# Substitutions in a nanobody against a DUF2493 domain-containing protein

The target is a DUF2493 domain-containing protein from Paenibacillus, and the binder is a nanobody, a single antibody domain that reaches its target mainly through three loops, CDR1, CDR2 and CDR3. No binding was measured here: every structure and every effect on binding is a computer prediction. Residues are numbered sequentially along each chain, not by an antibody scheme.

Target sequence: MTTIAIFGSRHYPKLNLVVEYVKSLSDDTIVISRGTRGVDHVAHVTAHFRGLLSRQFPAKYNENGNSAIYLSNVQVVSEAEMLVAFWDGKSTGTLQTIEVGYQHEKPVTIYGPDGEILENPLLT

Starting design: DVQLVESGGGLVQPGGSLRLSCAASESIFRGYSMAWYRQGPGEQRELVAVIFGRGGTYYADSVKGRFTISRDNAKNMVYLLMSNLRPEDTAVYYCNRVGYDPWGQGTQVTVSS

Backbone model:
């Protein structure tokens, strides 16, 4: 079983690429997301359609107050073996999750707004 | 405390070039994303360019093909090479590690004939 965090911008312009990415995953993949709208939601729904396990770790403001978003990011990143981000070139929330990934020394793949690879942990 | 110091700004004519530099007092840049932002008169700060932790880059559409972000992790430096400058590039330019709260004072770039 491989655990992949899939997350990204709320208004990512090419959500079909998220669908295609999740459809390409092996059958033993677990999908993790922050549970936000856009990329995270599409990844969760597509994983469910494929019959993959999918878990969401949304921010819990009642329990964590001002730290809720950061703690959600840490939970997603800690549970994942690798991170895949779909970033619209603008959103700060997606960049924050990516940086938590670097802080936890996780492999991070970053897709830009046109689906171009901006960062690939297997290439230097 | 870690401080970020931007430098290299100045007055240039349209079509000119400048190289901005960003230094930190400590080695905090390795493995993290660094970015340049700018804020023009009466405008909000906007992202100009990003260099990700493993060297990938992204540019705002307004500067693509004219600006180049780079880093020197050994010297704890980040650079912005600006070419073919236009009056609309006039702004205070800031560098920062993505998600880092303290900001430097920035460096003024003025593009005017």
């Amino acid at each position: 079983m491989t655990t992949i965090a899939i997350f990204g911008s709320r208004h990512y312009p090419k959500l079909n690429l998220v669908v295609e990415y999740v459809k390409s995953l092996s059958d033993d993949t677990i999908v993790i997301s922050r549970g936000t709208r856009g990329v995270d939601h599409v990844a969760h729904v597509t994983a469910h359609f494929r019959g993959l396990l999918s878990r969401q770790f949304p921010a819990k403001y009642n329990e964590n107050g001002n730290s809720a978003i950061y703690l959600s990011n840490v939970q997603v990143v800690s549970e994942a073996e690798m991170l895949v981000a779909f970033w619209d070139g603008k959103s700060t929330g997606t960049l924050q999750t990516i940086e938590v990934g670097y802080q936890h020394e996780k492999p991070v793949t970053i897709y830009g707004p046109d689906g171009e690879i901006l960062e690939n942990p297997l290439l230097t | 405390d870690v401080q970020l110091v931007e430098s290299g700004g100045g007055l240039v004519q349209p079509g000119g070039s400048l190289r901005l530099s960003c230094a930190a007092s400590e080695s905090i840049f390795r493995g993290y994303s660094m970015a340049w932002y700018r804020q023009g008169p009466g405008e909000q700060r906007e992202l100009v360019a990003v260099i990700f932790g493993r060297g990938g880059t992204y540019y705002a559409d307004s500067v693509k093909g004219r600006f180049t972000i780079s880093r020197d992790n050994a010297k704890n430096m980040v650079y912005l090479l600006m070419s073919n400058l236009r009056p609309e590039d006039t702004a205070v330019y800031y560098c920062n590690r993505v998600g880092y709260d303290p900001w430097g004072q920035g460096t003024q770039v003025t593009v005017s004939s």

In the starting model, CDR2 does much of the work. Phe52 lies against a largely nonpolar patch of the target made of Trp87, Leu95, Ile110 and Leu118. Tyr58 packs on Trp87, Gly89, Pro113 and Leu118. Between them in sequence, Gly53, Arg54 and Gly56 each form a backbone hydrogen bond to the target's Glu119, and Arg54 also packs on Glu119 and Tyr102. In CDR1, Tyr32 packs on Gln103, while Ser33 hydrogen-bonds to Glu99 through both its backbone and its side chain. Framework Leu47 rests on Trp87, and Val98 of CDR3 on Leu95. This design is the first current lead.

1. The first mutant carries two substitutions, glycine 31 to serine in CDR1 and tyrosine 58 to arginine in CDR2. Gly31 has only slight contact with the target's Tyr102, whereas Tyr58 packs on Trp87, Gly89, Pro113 and Leu118. Predicted binding is far weaker, and the current lead stays. The model finds no reliable placement for the mutant, so there are no new contacts to read. A plausible reason is that arginine brings a charge to a site where an aromatic ring had been packing, but the pair of changes cannot be separated here.

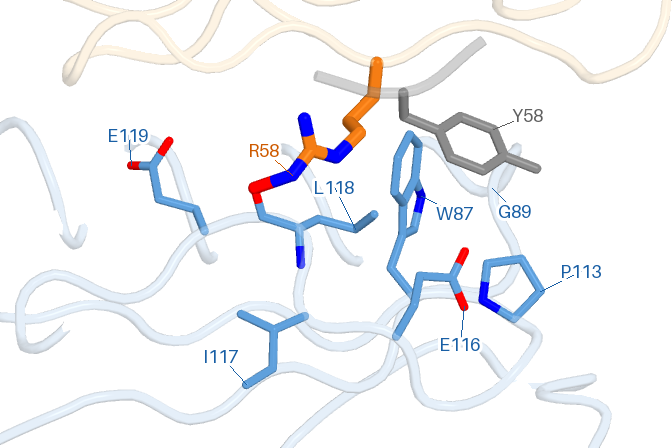
Tyrosine 58 to arginine near the target's Trp87, Gly89, Pro113 and Leu118, with the old side chain in gray, the new one in orange and the target's residues in blue. Here and below, any dashes link polar atoms that lie close in one sampled model; the discussion ignores those that don't recur across predictions.

2. The next mutant has a single substitution, arginine 54 to lysine. Arg54 packs on the target's Tyr102 and Glu119 and forms a backbone hydrogen bond to Glu119. Predicted binding is about the same, and the current lead is kept. Lys54 retains the backbone hydrogen bond and the packing on Glu119 but loses the contact with Tyr102. Both side chains are long and positively charged, which probably suits a position beside an acidic residue.

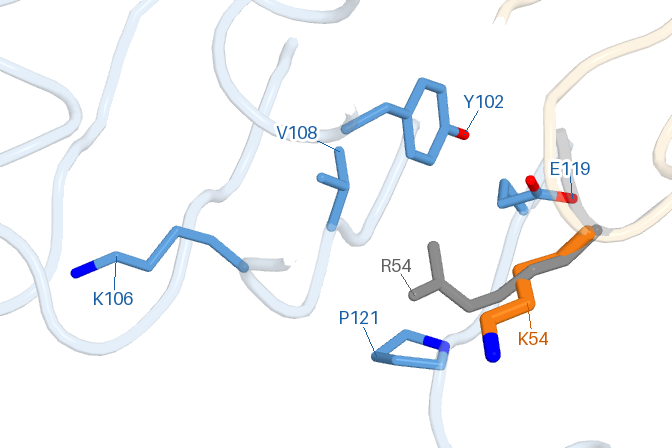
Arginine 54 to lysine, with the target's Tyr102 and Glu119 among the residues drawn.

3. Two CDR1 substitutions come together here: glycine 31 to isoleucine and serine 33 to lysine. Gly31 again offers little more than a graze of Tyr102, while Ser33 holds the target's Glu99 with backbone and side-chain hydrogen bonds. The modelled interface deteriorates severely, and the mutant is not carried forward. No dependable arrangement emerges for either new residue. Both are much larger than what they replace, so crowding is a reasonable suspicion, though nothing shows which one matters more.

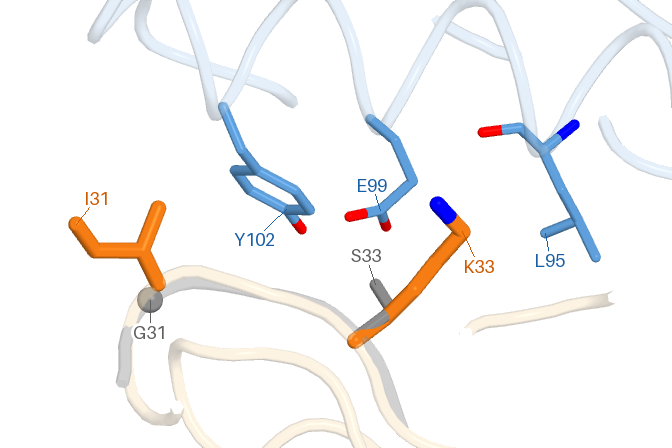
Glycine 31 to isoleucine and serine 33 to lysine, laid onto the earlier design's pose beside the target's Leu95, Glu99 and Tyr102.

4. Now phenylalanine 52 to leucine. Phe52 sits on the target's Trp87, Leu95, Ile110 and Leu118, a setting that welcomes nonpolar side chains. For this mutant, predicted binding is far weaker, and the current lead remains. The model gives Leu52 no trustworthy position. Leucine is nonpolar too, so greasiness alone does not seem to be enough; the likely shortfall is the bulk and flat ring of phenylalanine.

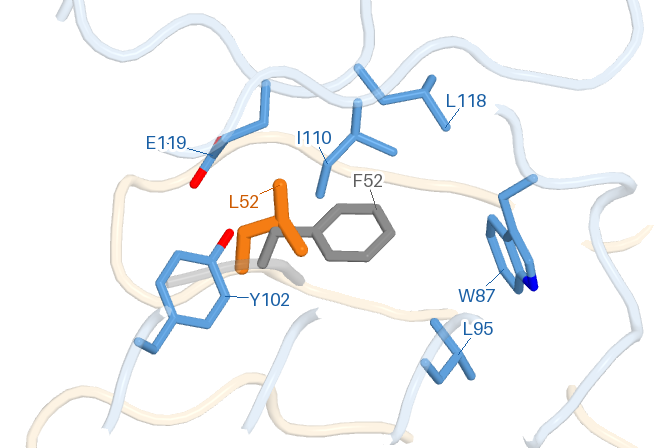
Phenylalanine 52 to leucine, laid onto the earlier design's pose, with the target's Trp87, Leu95, Ile110 and Leu118 among the residues drawn.

5. This mutant combines glycine 31 to serine with glycine 53 to valine. Gly31 hardly meets Tyr102; Gly53 forms a backbone hydrogen bond to the target's Glu119. Predicted binding is stronger, and the mutant becomes the current lead. Ser31 now makes a backbone hydrogen bond to Gln103, and Val53 packs on Tyr102. The backbone bond that residue 53 gives up has a counterpart in a new one from Gly55 to Glu119. Valine probably helps by offering a nonpolar surface that glycine lacks, but the two substitutions were made together and share the credit.

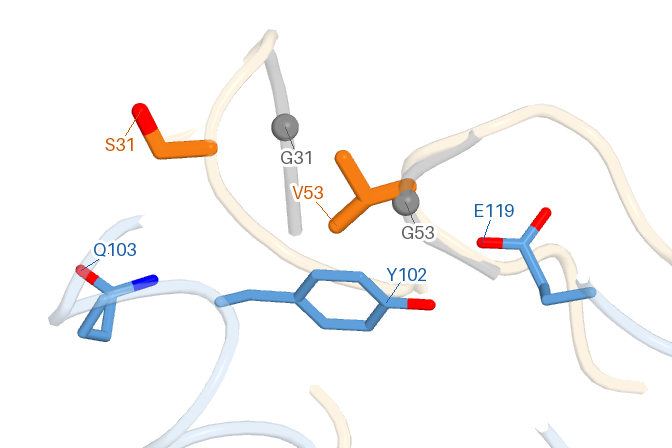
Glycine 31 to serine and glycine 53 to valine near the target's Tyr102, Gln103 and Glu119.

6. Serine 33 to lysine returns, this time alone and on the new lead. Ser33 still hydrogen-bonds to the target's Glu99 through backbone and side chain. The result is much weaker predicted binding, and the lead does not change. Again no convincing pose is found. Lysine's positive charge might have been expected to attract Glu99, so its greater size is the likelier problem. This test shows that the lysine is enough by itself to spoil the prediction.

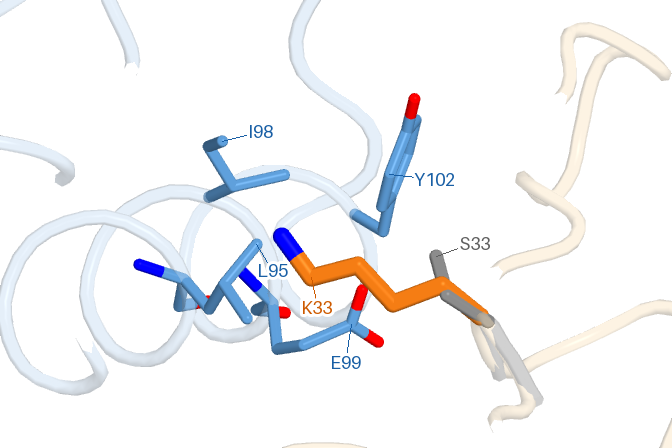
Serine 33 to lysine, laid onto the earlier design's pose, with the target's Leu95, Ile98, Glu99 and Tyr102 drawn.

7. Next come phenylalanine 52 to isoleucine and, in CDR3, glycine 99 to aspartate. In the current lead Phe52 packs on Trp87, Leu95, Ile110, Leu118 and Glu119 of the target, while the binder's Gly99 just grazes Gln96. The modelled interface deteriorates drastically, so the lead stands. Neither new residue can be placed with confidence. Isoleucine, like leucine, is nonpolar but has no aromatic ring, which may account for part of the loss; the share due to aspartate is unknown.

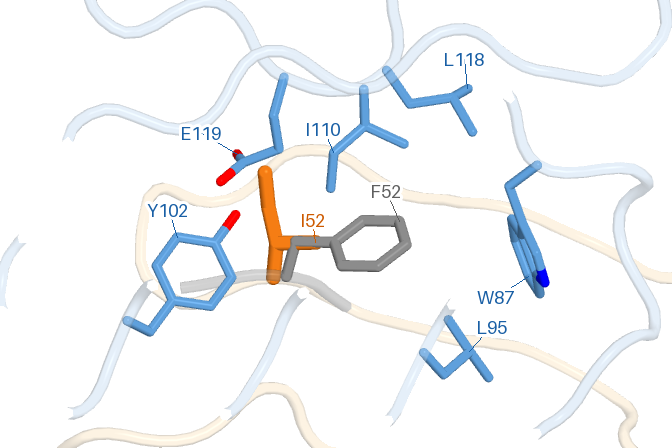
Phenylalanine 52 to isoleucine, laid onto the earlier design's pose, with the target's Trp87, Leu95, Ile110, Leu118 and Glu119 among the residues drawn.

8. The same position is tested with phenylalanine 52 to arginine. The ring being replaced touches the same five target residues, four of them nonpolar or aromatic. Predicted binding is far weaker, and the mutant is set aside. The model offers no reliable pose. Arginine is long enough to reach the patch, but its charge is probably a poor match for surroundings that are mostly nonpolar.

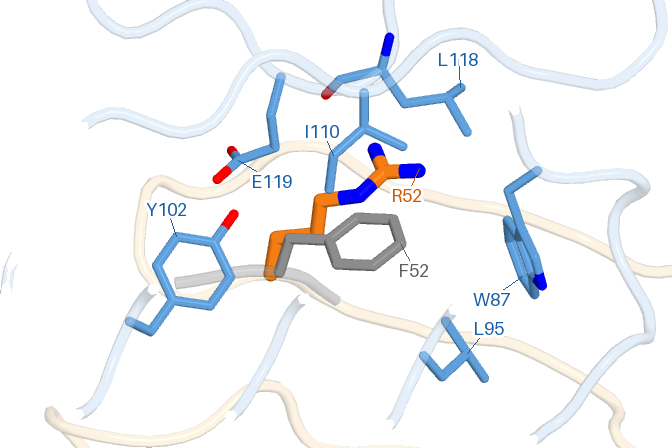
Phenylalanine 52 to arginine, laid onto the earlier design's pose, with the target's Trp87, Leu95, Ile110, Leu118 and Glu119 among the residues drawn.

9. Here the substitution is glycine 56 to glutamine. Gly56 contributes a backbone hydrogen bond to the target's Glu119. The modelled interface improves, and this mutant becomes the current lead. Gln56 itself makes only marginal contact with Leu118 and Glu119, and the backbone bond is gone. Elsewhere, Tyr37 gains a hydrogen bond to Thr92 and Leu47 now also packs on Leu95. Phe52 gains Tyr102 but gives up Trp87, Leu118 and Glu119. With gains and losses this mixed, the contacts do not clearly explain the improvement.

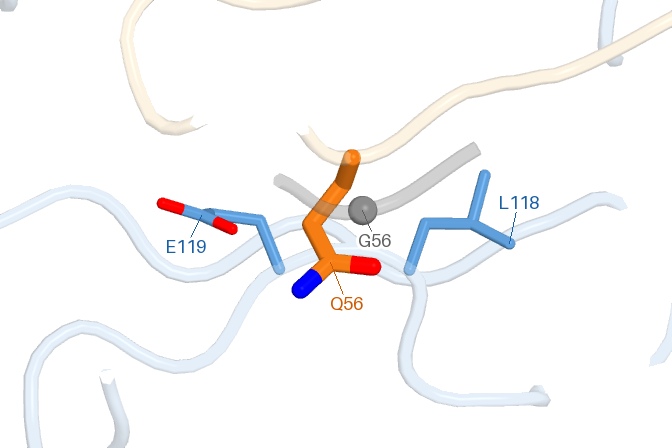
Glycine 56 to glutamine beside the target's Leu118 and Glu119.

10. Two CDR2 residues change at once: arginine 54 to glycine and tyrosine 58 to histidine. In the current lead Arg54 packs on Glu119, forms a salt bridge with it, and hydrogen-bonds through its side chain to the backbone of the target's Leu123. Tyr58 keeps its packing on Trp87, Gly89, Pro113 and Leu118. Predicted binding is far weaker, and the lead is retained. No credible pose results. Glycine has no side chain to replace arginine's charge, a likely handicap, yet the histidine may be equally to blame.

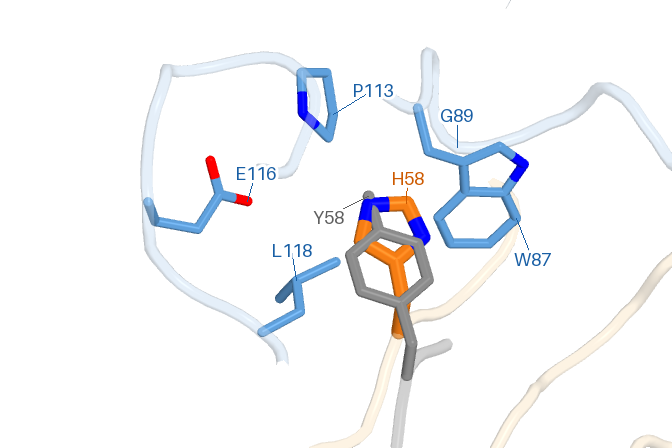
Tyrosine 58 to histidine, with the target's Trp87, Gly89, Pro113, Glu116 and Leu118 drawn.

11. Tyrosine 58 to tryptophan swaps one aromatic residue for a larger one, at the site that packs on Trp87, Gly89, Pro113 and Leu118. Predicted binding is weaker, though not drastically so, and the current lead stays. Trp58 keeps all four packing contacts and adds a side-chain hydrogen bond to the backbone of Gly89, while Tyr32 also comes to pack on Glu99. On contacts alone this mutant should look at least as good, so the listed contacts do not explain the loss.

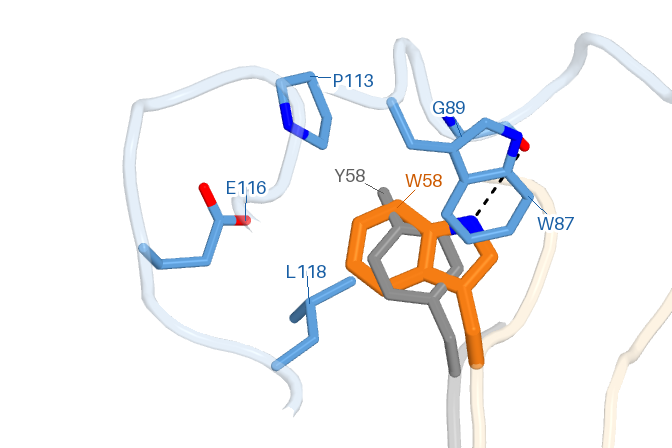
Tyrosine 58 to tryptophan, with the target's Trp87, Gly89, Pro113, Glu116 and Leu118 drawn.

12. This mutant pairs arginine 54 to proline with glutamine 56 to lysine. Arg54 supplies the salt bridge to Glu119 and the bond to the backbone of Leu123; Gln56 only brushes Leu118 and Glu119. The modelled interface deteriorates, and the lead is unchanged. Pro54 packs on Tyr102 and Glu119, and Lys56 touches the target as lightly as glutamine did. The missing charge at position 54 is a plausible cause, but the two changes are not separated.

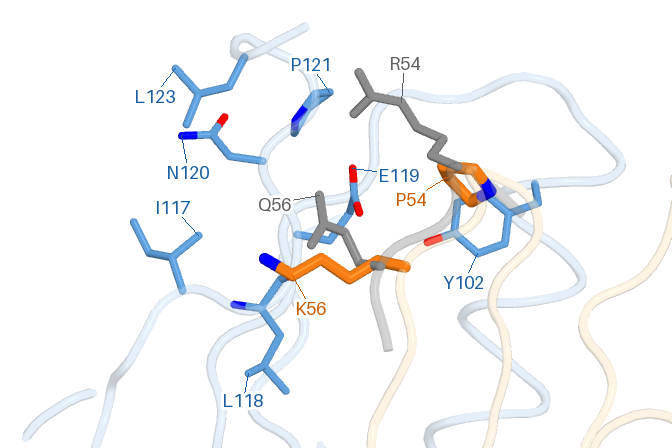
Arginine 54 to proline and glutamine 56 to lysine, with the target's Tyr102, Leu118, Glu119 and Leu123 among the residues drawn.

13. Serine 31 to asparagine is a modest change between two small polar residues. Ser31 meets the target through a backbone hydrogen bond to Gln103. Predicted binding is essentially unchanged, and the current lead is kept. Asn31 makes the same backbone bond. Since the recorded contact comes from the backbone, it is unsurprising that either side chain is accepted.

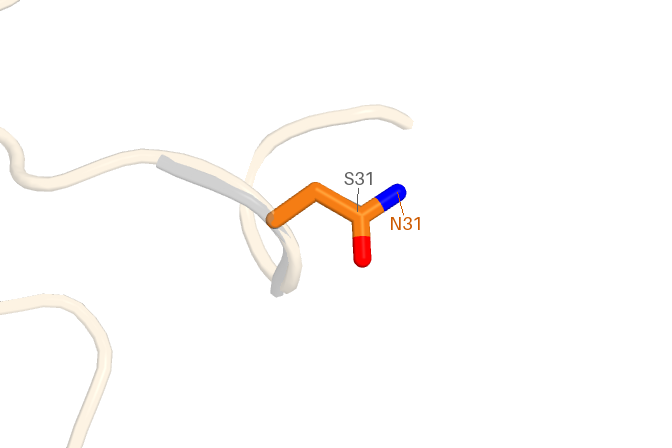
Serine 31 to asparagine, where no target residue lies close enough to be drawn.

14. Arginine 54 to leucine removes a residue that packs on Glu119, pairs with its charge and hydrogen-bonds to the backbone of Leu123. Predicted binding is far weaker, and the lead holds. The model cannot settle Leu54 into a dependable pose. Leucine carries no charge to pair with Glu119, which is the simplest likely reason.

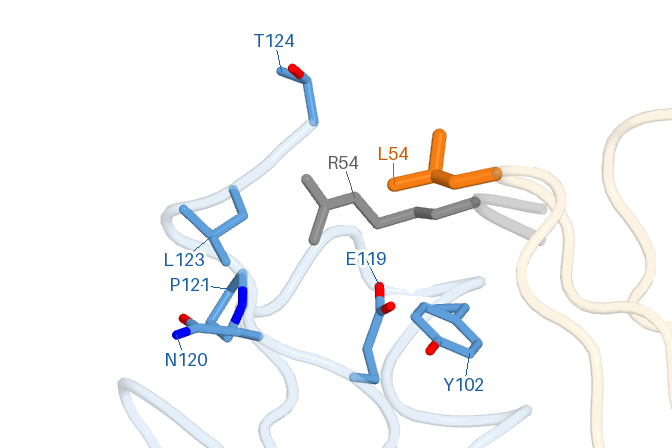
Arginine 54 to leucine, laid onto the earlier design's pose, with the target's Tyr102, Glu119 and Leu123 among the residues drawn.

15. Arginine 54 to isoleucine puts a different nonpolar side chain in the same place, at the cost of the same salt bridge, packing and hydrogen bond. Once more the modelled interface deteriorates greatly, and the mutant is dropped. No sound placement is found. As with leucine, the likely fault is an uncharged side chain facing an acidic residue.

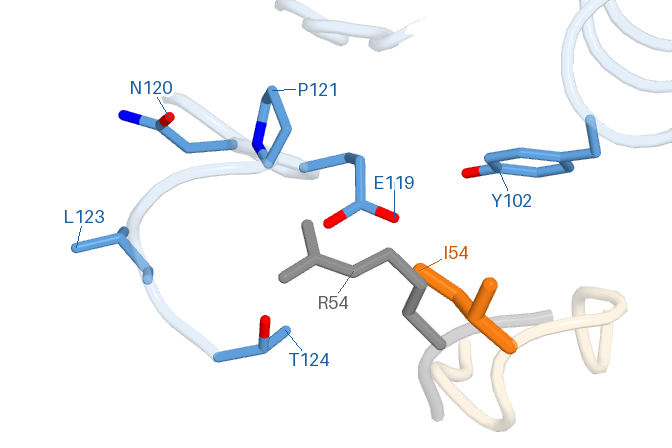
Arginine 54 to isoleucine, with the target's Tyr102, Glu119 and Leu123 among the residues drawn.

16. The last mutant changes tyrosine 58 to leucine, again at the site packed on Trp87, Gly89, Pro113 and Leu118. Predicted binding is far weaker, and the current lead stands. Leu58 keeps Trp87 and Leu118 but loses Gly89 and Pro113. New packing appears from Ser33 on Glu99, Val50 on Leu95 and Val53 on Gln103, while Tyr32 loses Gln103, Phe52 loses Ile110 and Arg54 loses its packing on Glu119. Leucine is smaller than tyrosine and has no ring, which probably explains the reduced contact at this site.

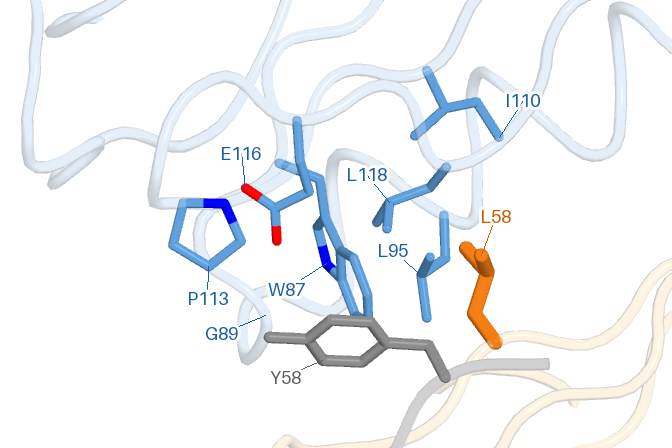
Tyrosine 58 to leucine, with the target's Trp87, Gly89, Pro113 and Leu118 among the residues drawn.

The best design overall is therefore the mutant from paragraph 9. It differs from the start by serine at 31, valine at 53 and glutamine at 56. Its predicted binding is far stronger than the starting design's, and the model is confident of its interface. In CDR3, Val98 packs on Leu95 and Glu99, Gly99 makes a backbone hydrogen bond to Gln96, and Tyr100 packs on Gln96 and Glu99 and hydrogen-bonds to the backbone of Gln96.

Final design: DVQLVESGGGLVQPGGSLRLSCAASESIFRSYSMAWYRQGPGEQRELVAVIFVRGQTYYADSVKGRFTISRDNAKNMVYLLMSNLRPEDTAVYYCNRVGYDPWGQGTQVTVSS

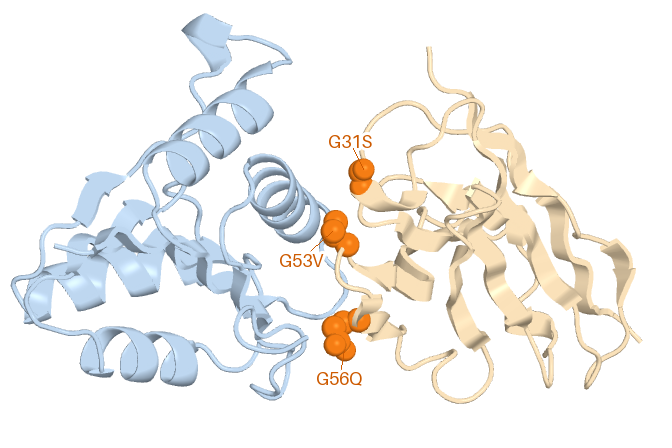
The whole final complex, with the target in pale blue, the binder in pale orange and the side chains that differ from the start as orange spheres.

What does this target want from a binder? The predictions favor an aromatic residue at position 52, against the patch around Leu95, Tyr102 and Ile110: leucine and arginine each fail there alone, and isoleucine fails alongside a second change. They favor tyrosine at 58, facing Trp87, Gly89, Pro113 and Leu118. Tryptophan is the mildest loss among the replacements, leucine fails clearly, and arginine and histidine were tried only in company.

Position 54, beside the acidic Glu119, calls for a long, positively charged side chain. Lysine matches arginine there, though it was tested only in the starting design; leucine and isoleucine are best avoided, and glycine and proline did poorly in paired mutants. Position 33, next to Glu99, favors small, hydrogen-bonding serine over bulky lysine. Position 31 accepts serine or asparagine equally. Valine at 53 is promising against Tyr102, but its benefit was never separated from that of serine 31. Glutamine at 56 is favored over glycine for reasons the contacts leave open.